Student: The target is the MDMPI C-terminal domain-containing protein from Streptomyces: MAYPYDPPAGPHLHEMIDLAVRLLPAALAERRRSGLAGPARTLVRAGAPGRSLRLEVEGAGGGHWYVALDSPAALAGPERQVALVALDGVEFCRLVAGHLTPEEAAAGQEGDREAIRDVLHTAASLSHL

The starting minibinder is: MKIFVLEDEEFKIVIIQEGDDVIIFVKKNDDEPKPLFFFAISEEEFKEILEKANTVRELMELLRKEMVKLGLISEEELEEEEEQ

In silico complex, binder last:
Amino acid sequence: MAYPYDPPAGPHLHEMIDLAVRLLPAALAERRRSGLAGPARTLVRAGAPGRSLRLEVEGAGGGHWYVALDSPAALAGPERQVALVALDGVEFCRLVAGHLTPEEAAAGQEGDREAIRDVLHTAASLSHL
Amino acid sequence: MKIFVLEDEEFKIVIIQEGDDVIIFVKKNDDEPKPLFFFAISEEEFKEILEKANTVRELMELLRKEMVKLGLISEEELEEEEEQ
């Protein structure tokens, strides 16, 4: 029988952060359909890549992801990166749990400001989905 | 920051305590891992819930009821989950 023990927290937290990040493209698409986010700027068809935002999460459970901006696909690549957001893992967790607003987040931000706003607000809305 | 992991064959619960915030992630253990829910409550609220739970399943059920109380999910969504 396996007893609970105190393993490094990082992999467990990373698993949950990764699952949350993978919800962002579909949640953004839903917010777009509801008029709560800006329209897609690239028609993603016939294999053409859409825009992405690079999300960097620092600290325990962290990593980096490319959030698809023009498609509900879970992940994208760096090919059409239009923005970057960097924030601490605890702040990311508070954001997705609805206990930190996008305006309160001490995020490093570069690039397309509308895309950044849309992704941060989408993340803050995940607890209500 | 303190992280607690509770797991049985059906669910994995990861709890992050940072100051007065308790942030809770719950996922179902199956072939396609996806979060069931995540939200935050105060340390006081979490302690009250934890005192009532004797198993991981009971804790998950109490946390889901708390989400309904907070307006994060509906009673209909909770009923569908319980019928599985």
């Amino acid at each position: 029988m396996a007893y609970p023990y105190d393993p490094p927290a990082g992999p467990h937290l990373h698993e949950m952060i990764d699952l949350a990040v993978r919800l962002l493209p579909a949640a953004l698409a839903e917010r777009r359909r509801s008029g709560l986010a800006g329209p897609a700027r690239t028609l993603v068809r016939a294999g053409a890549p859409g825009r992405s935002l690079r999300l960097e999460v620092e600290g325990a459970g962290g990593g980096h992801w490319y959030v698809a901006l023009d498609s509900p696909a879970a992940l994208a690549g760096p090919e059409r990166q239009v923005a970057l957001v960097a924030l601490d893992g605890v702040e990311f967790c508070r954001l997705v749990a609805g206990h930190l607003t996008p305006e309160e987040a001490a995020a490093g931000q570069e690039g397309d400001r509308e895309a950044i706003r849309d992704v941060l607000h989408t993340a803050a809305s995940l607890s209500h989905l | 920051m303190k992280i607690f992991v509770l797991e049985d064959e059906e669910f994995k619960i990861v709890i992050i305590q940072e100051g007065d915030d308790v942030i809770i992630f719950v996922k179902k253990n199956d072939d396609e891992p996806k979060p069931l829910f995540f939200f935050a409550i105060s340390e006081e609220e979490f302690k009250e819930i934890l005192e009532k739970a004797n198993t991981v399943r009971e804790l998950m059920e109490l946390l889901r009821k708390e989400m309904v109380k907070l307006g994060l999910i509906s009673e209909e969504e909770l009923e569908e989950e319980e019928e599985q």

All structures and outcomes here are computed rather than measured.

The first trial is M67→K, where the binder's second helix only grazes target S127. What happens?

Tutor: The modelled interface improves, making this the running best. K67 hydrogen-bonds to the backbone of target S127 and L129, so a polar side chain may suit this spot better than methionine.

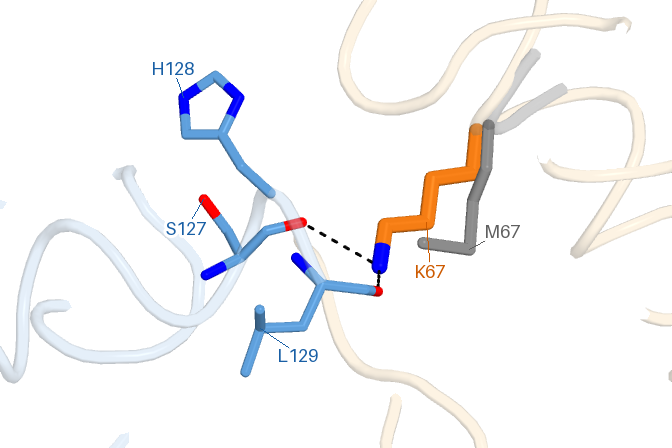
M67→K near target S127, H128 and L129, with the old side chain gray, the new one orange and target residues blue. Each close-up shows one of several predicted models, with close polar atoms joined by dashes; the description keeps to bonds found in a majority of the models.

Student: What about K67→S, replacing that lysine, with F4→L, at a position without steady target contact?

Tutor: The prediction is about level, so the running best stands. Neither new residue keeps a target contact, which suggests that lysine's hydrogen bonds are not the whole explanation for its gain.

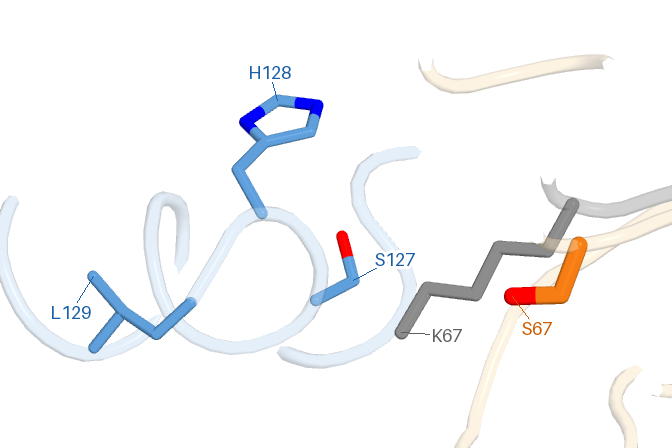
K67→S beside target S127, H128 and L129.

Student: Next come L6→F, I23→L, E51→N and K67→A. Binder L6 brushes target P4, I23 rests against target C93 and R94, and E51 has no lasting partner.

Tutor: This underperforms in silico and is dropped. F6 meets target A2 and binder L23 keeps isoleucine's partners, but position 67 loses its hydrogen bonds, and binder E18 its backbone bond with target R94. Those losses may matter, though no mutation is isolated.

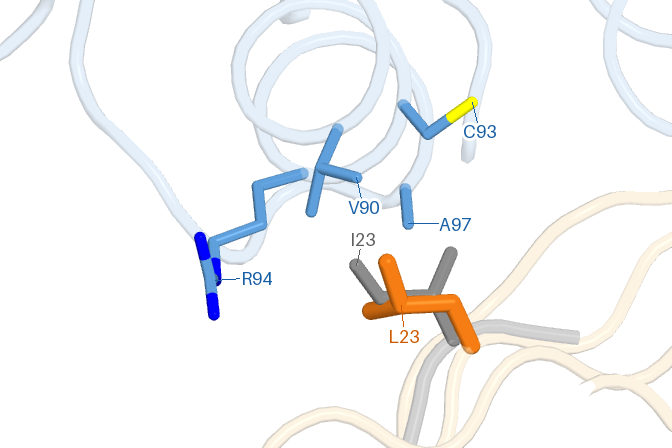
I23→L with target V90, C93, R94 and A97.

Student: And E18→D with L36→T? E18, on the second strand, touches target V90 and R94, while loop residue L36 touches nothing consistently.

Tutor: The pair comes out ahead in the prediction and is kept. D18 retains the backbone hydrogen bond with target R94 and adds a salt bridge, while T36 skims target L23 and L129. The charge pairing plausibly helps, but either mutation could contribute.

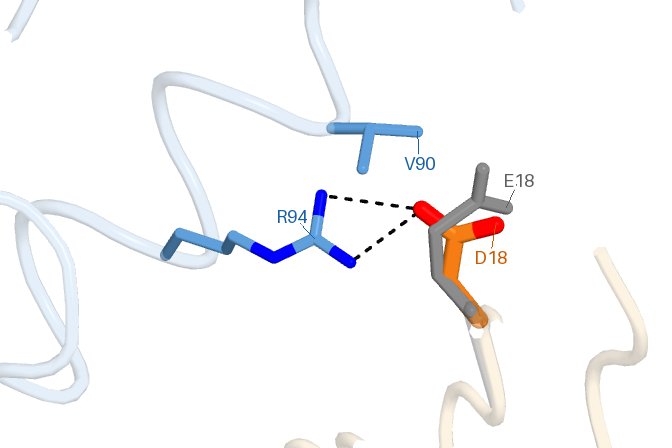
E18→D beside target V90 and R94.

Student: How about D21→E and F25→V on the third strand? D21 bonds with target R94 and H99, and F25 lies against target M16, C93 and V96.

Tutor: The modelled interface deteriorates sharply. E21 keeps both partners, but V25 reaches only target M16, and binder D18 loses some contact with target R94. Valine is probably too small to cover that hydrophobic patch.

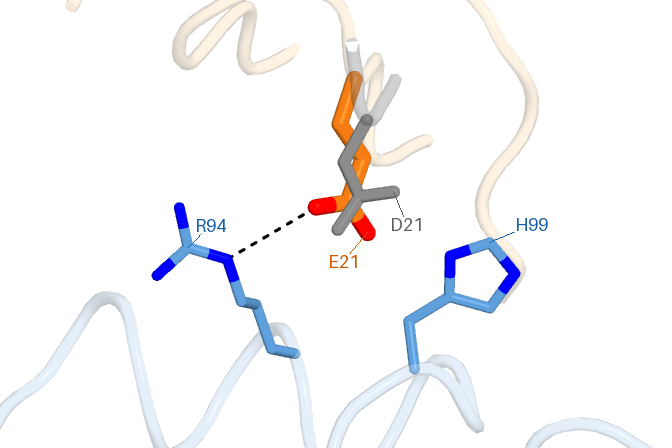
D21→E beside target R94 and H99.

Student: Now V5→T, K12→Y, K27→Y and F37→M. V5 and K12 touch target H12, both lysines form salt bridges with target E15, and F37 grazes target L129.

Tutor: This falls far behind in the prediction. T5 meets target P7, Y12 still bonds to target H12, Y27 lies on target M16 and L19, and M37 changes little. Neutral tyrosines cannot replace the salt bridges, a likely cost.

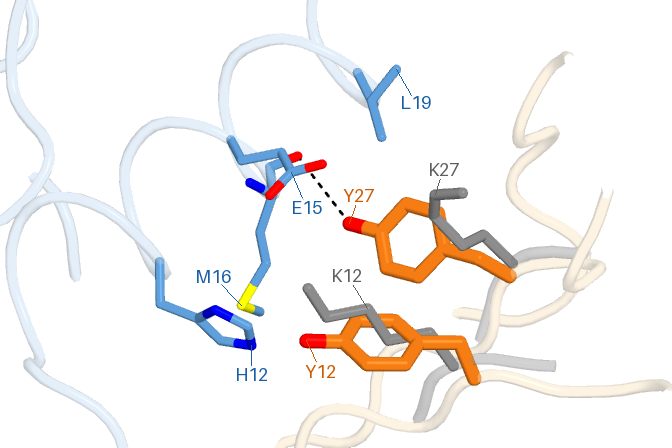
K12→Y and K27→Y with target H12, E15, M16 and L19.

Student: What of F4→Y, D18→E, I23→L and E51→N? Only D18 and I23 engage the target, both at R94 and I23 also at C93.

Tutor: Together they outperform in silico and become the running best. E18 keeps the salt bridge to target R94, though binder D21 loses its own. Binder L23 now also reaches target A97 and H99. That broader packing may help, but leucine shows no such reach in its earlier combination.

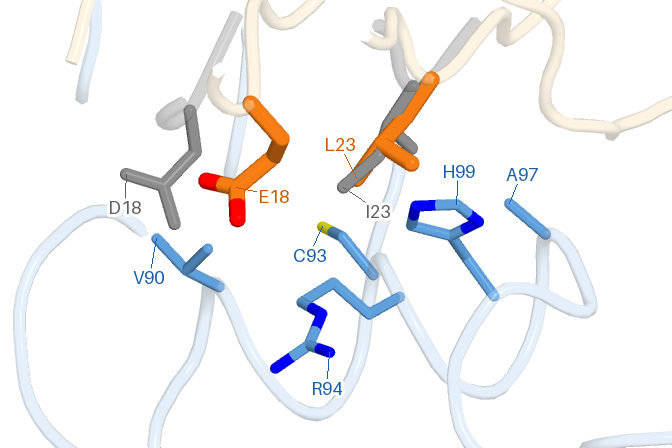
I23→L and D18→E among target V90, C93, R94, A97 and H99.

Student: Then M1→P and K65→R? The binder's M1 sits against target L13 and V90, and K65 has no steady contact.

Tutor: The modelled interface improves, and both carry forward. P1 keeps those partners and adds target A9 and A60, while R65 stays unengaged. Proline's compact ring may fit this nonpolar spot, although it is not tested alone.

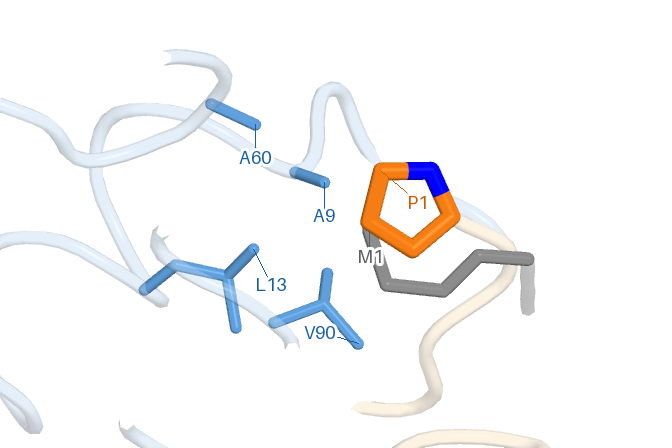
M1→P among target A9, L13, A60 and V90.

Student: How do L6→F and N54→K fare? L6 leans on target P4, and N54 just reaches target M1.

Tutor: They underperform badly in silico. F6 shifts to target Y3, K54 finds no partner, and binder P1 loses target A60 and V90. The larger ring may disturb how this edge sits.

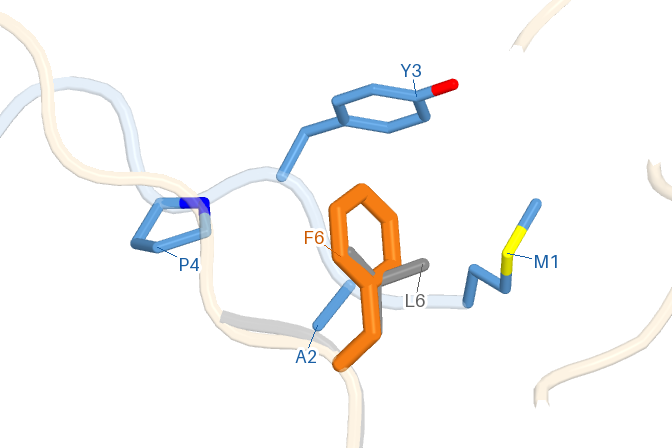
L6→F near target M1, A2, Y3 and P4.

Student: What about L23→S with A40→Q? Binder L23 covers target C93, R94, A97 and H99. A40, on the fourth strand, touches target H99 and bonds backbone to backbone with target A97.

Tutor: The design comes out far behind, and the prediction cannot place it reliably, so there are no new contacts to read. Serine may remove needed packing, or glutamine may crowd the backbone pairing.

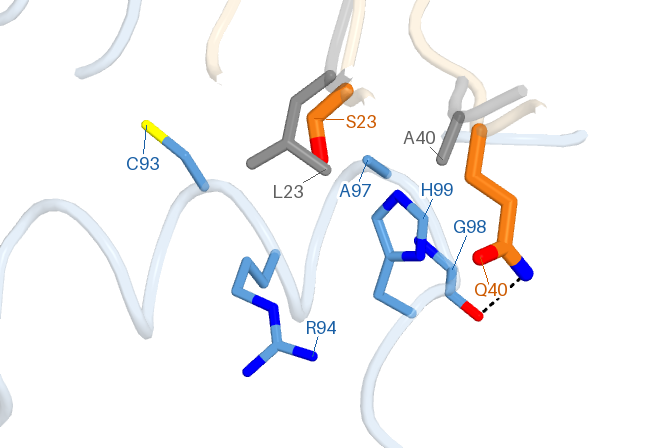
L23→S and A40→Q with target C93, R94, A97 and H99.

Student: And F11→H with F25→Q? F11 has no regular partner, whereas F25 covers target M16, C93 and V96.

Tutor: This underperforms heavily in silico, again without a trustworthy bound arrangement. A polar amide on that hydrophobic patch is the likelier cause.

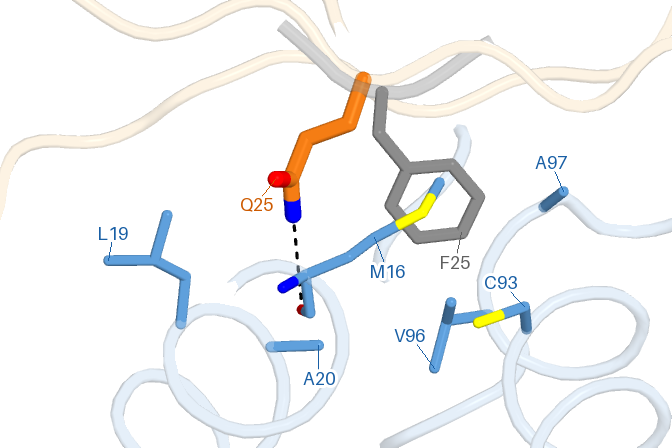
F25→Q with target M16, C93, V96 and their neighbours.

Student: What does Q17→P do, at a second-strand position with no steady target contact?

Tutor: The prediction hardly moves, and Q17 stays. Proline makes no contact either. It often disrupts strands, but appears tolerated here.

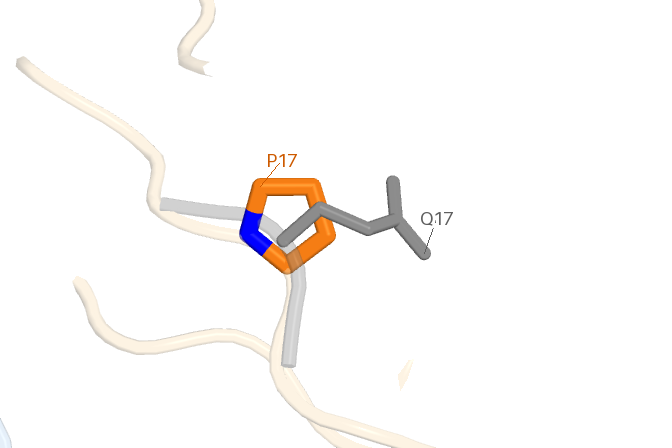
Q17→P, with no target residue near enough to draw.

Student: What if F25→Q comes alone, replacing the ring on target M16, C93 and V96?

Tutor: The modelled interface deteriorates greatly. Q25 touches target M16 and hydrogen-bonds to its backbone, but gives up C93 and V96. With the mutation isolated, it seems a hydrogen bond cannot repay the lost hydrophobic packing.

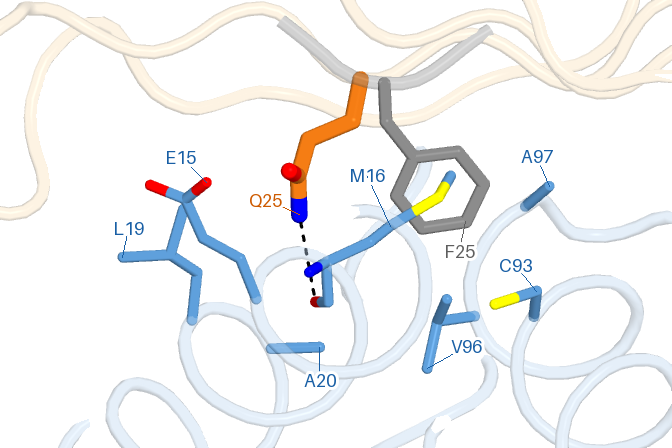
F25→Q among target E15, M16, L19, C93 and V96.

Student: How about F37→R, F39→H, A40→V and L50→D? F37 skims target L129, F39 brushes target A97, A40 has its backbone pairing, and L50, in the first helix, has no steady target contact.

Tutor: The set underperforms by a wide margin in silico. V40 keeps target H99 but loses the pairing with A97, R37 stays marginal, and H39 finds no partner. D50 hydrogen-bonds with target M1 and Y3, perhaps too little to offset the lost pairing, and its charge might unsettle the binder's fold.

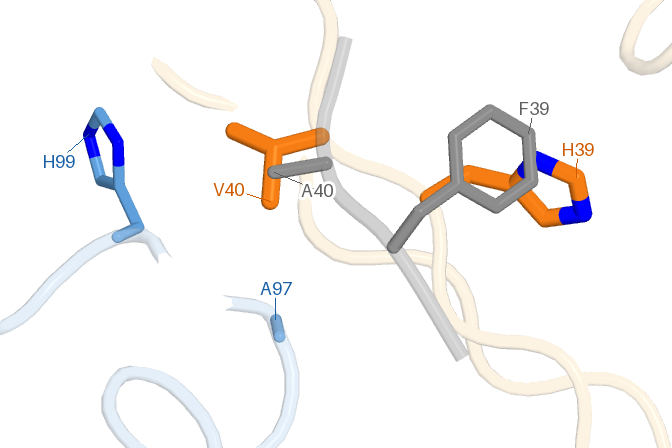
A40→V and F39→H beside target A97 and H99.

Student: Consider F25→M, A40→V, N54→Y and L72→W. F25 covers the hydrophobic patch, A40 pairs with target A97, N54 grazes target M1, and L72 has a backbone hydrogen bond with target H128.

Tutor: They land far behind in the prediction. M25 reaches target L13, M16 and C93 but misses V96, V40 loses the backbone pairing, W72 rests on target S127, and Y54 remains marginal. Hydrophobicity alone may not replace the ring's shape, though the blame cannot be divided.

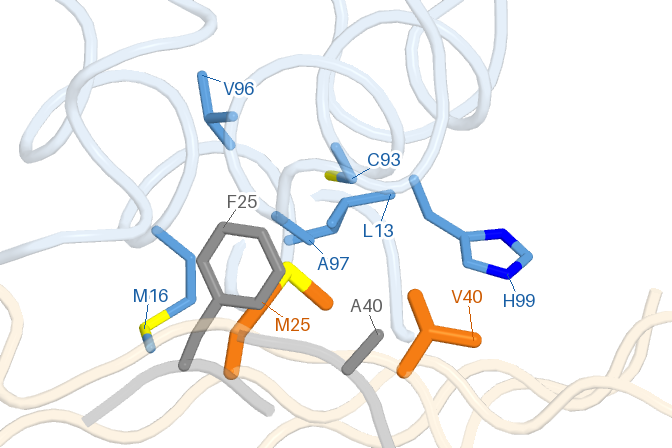
F25→M and A40→V with target L13, M16, C93, V96, A97 and H99.

Student: And F25→Q with K47→E? F25 lies on target M16, C93 and V96, while K47, in the first helix, has no lasting partner.

Tutor: The modelled interface deteriorates severely. Q25 again reaches only target M16, and E47 stays unengaged. Since F25→Q alone behaves similarly, losing the ring probably explains it.

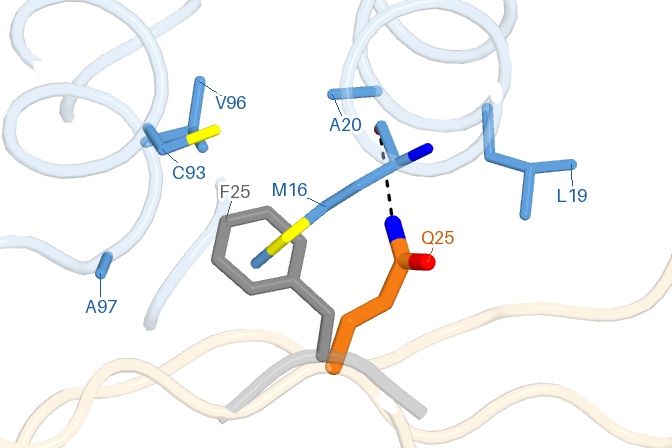
F25→Q among target M16, L19, A20, C93, V96 and A97.

Student: Which design is best overall?

Tutor: The one from the eighth trial, far ahead of the start in the prediction and with a confidently modelled interface. It carries M1→P, F4→Y, I23→L, L36→T, E51→N, K65→R and M67→K, with position 18 back at glutamate: PKIYVLEDEEFKIVIIQEGDDVLIFVKKNDDEPKPTFFFAISEEEFKEILNKANTVRELMELLRREKVKLGLISEEELEEEEEQ

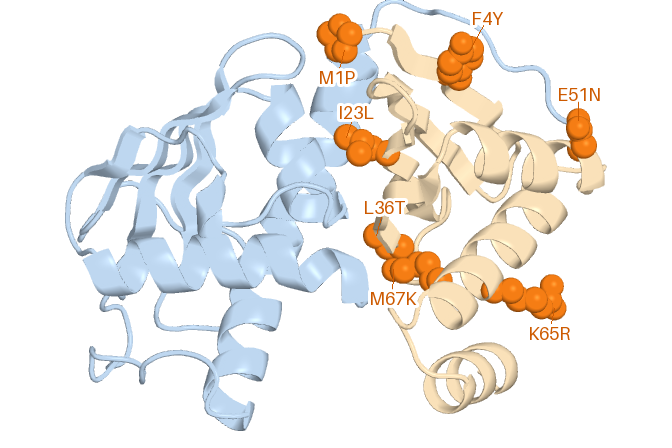
The final complex, with the target pale blue, the binder pale orange and side chains that differ from the start as orange spheres.

Student: What does this target want from a binder?

Tutor: The predictions favor a hydrophobic face on the binder's strands: phenylalanine at 25 over target M16, C93 and V96, leucine at 23 against target C93 and A97, and F38, never varied, near target L19 and L23. Around it they favor proline at 1, a small alanine at 40, lysines at 12 and 27 facing target E15, an acid at 18 facing target R94, and a polar residue such as lysine at 67.

They disfavor replacing F25, most clearly with glutamine. On the less certain evidence of combined mutations, they also disfavor serine at 23, larger residues at 6 or 40, and tyrosines in place of the lysine pair.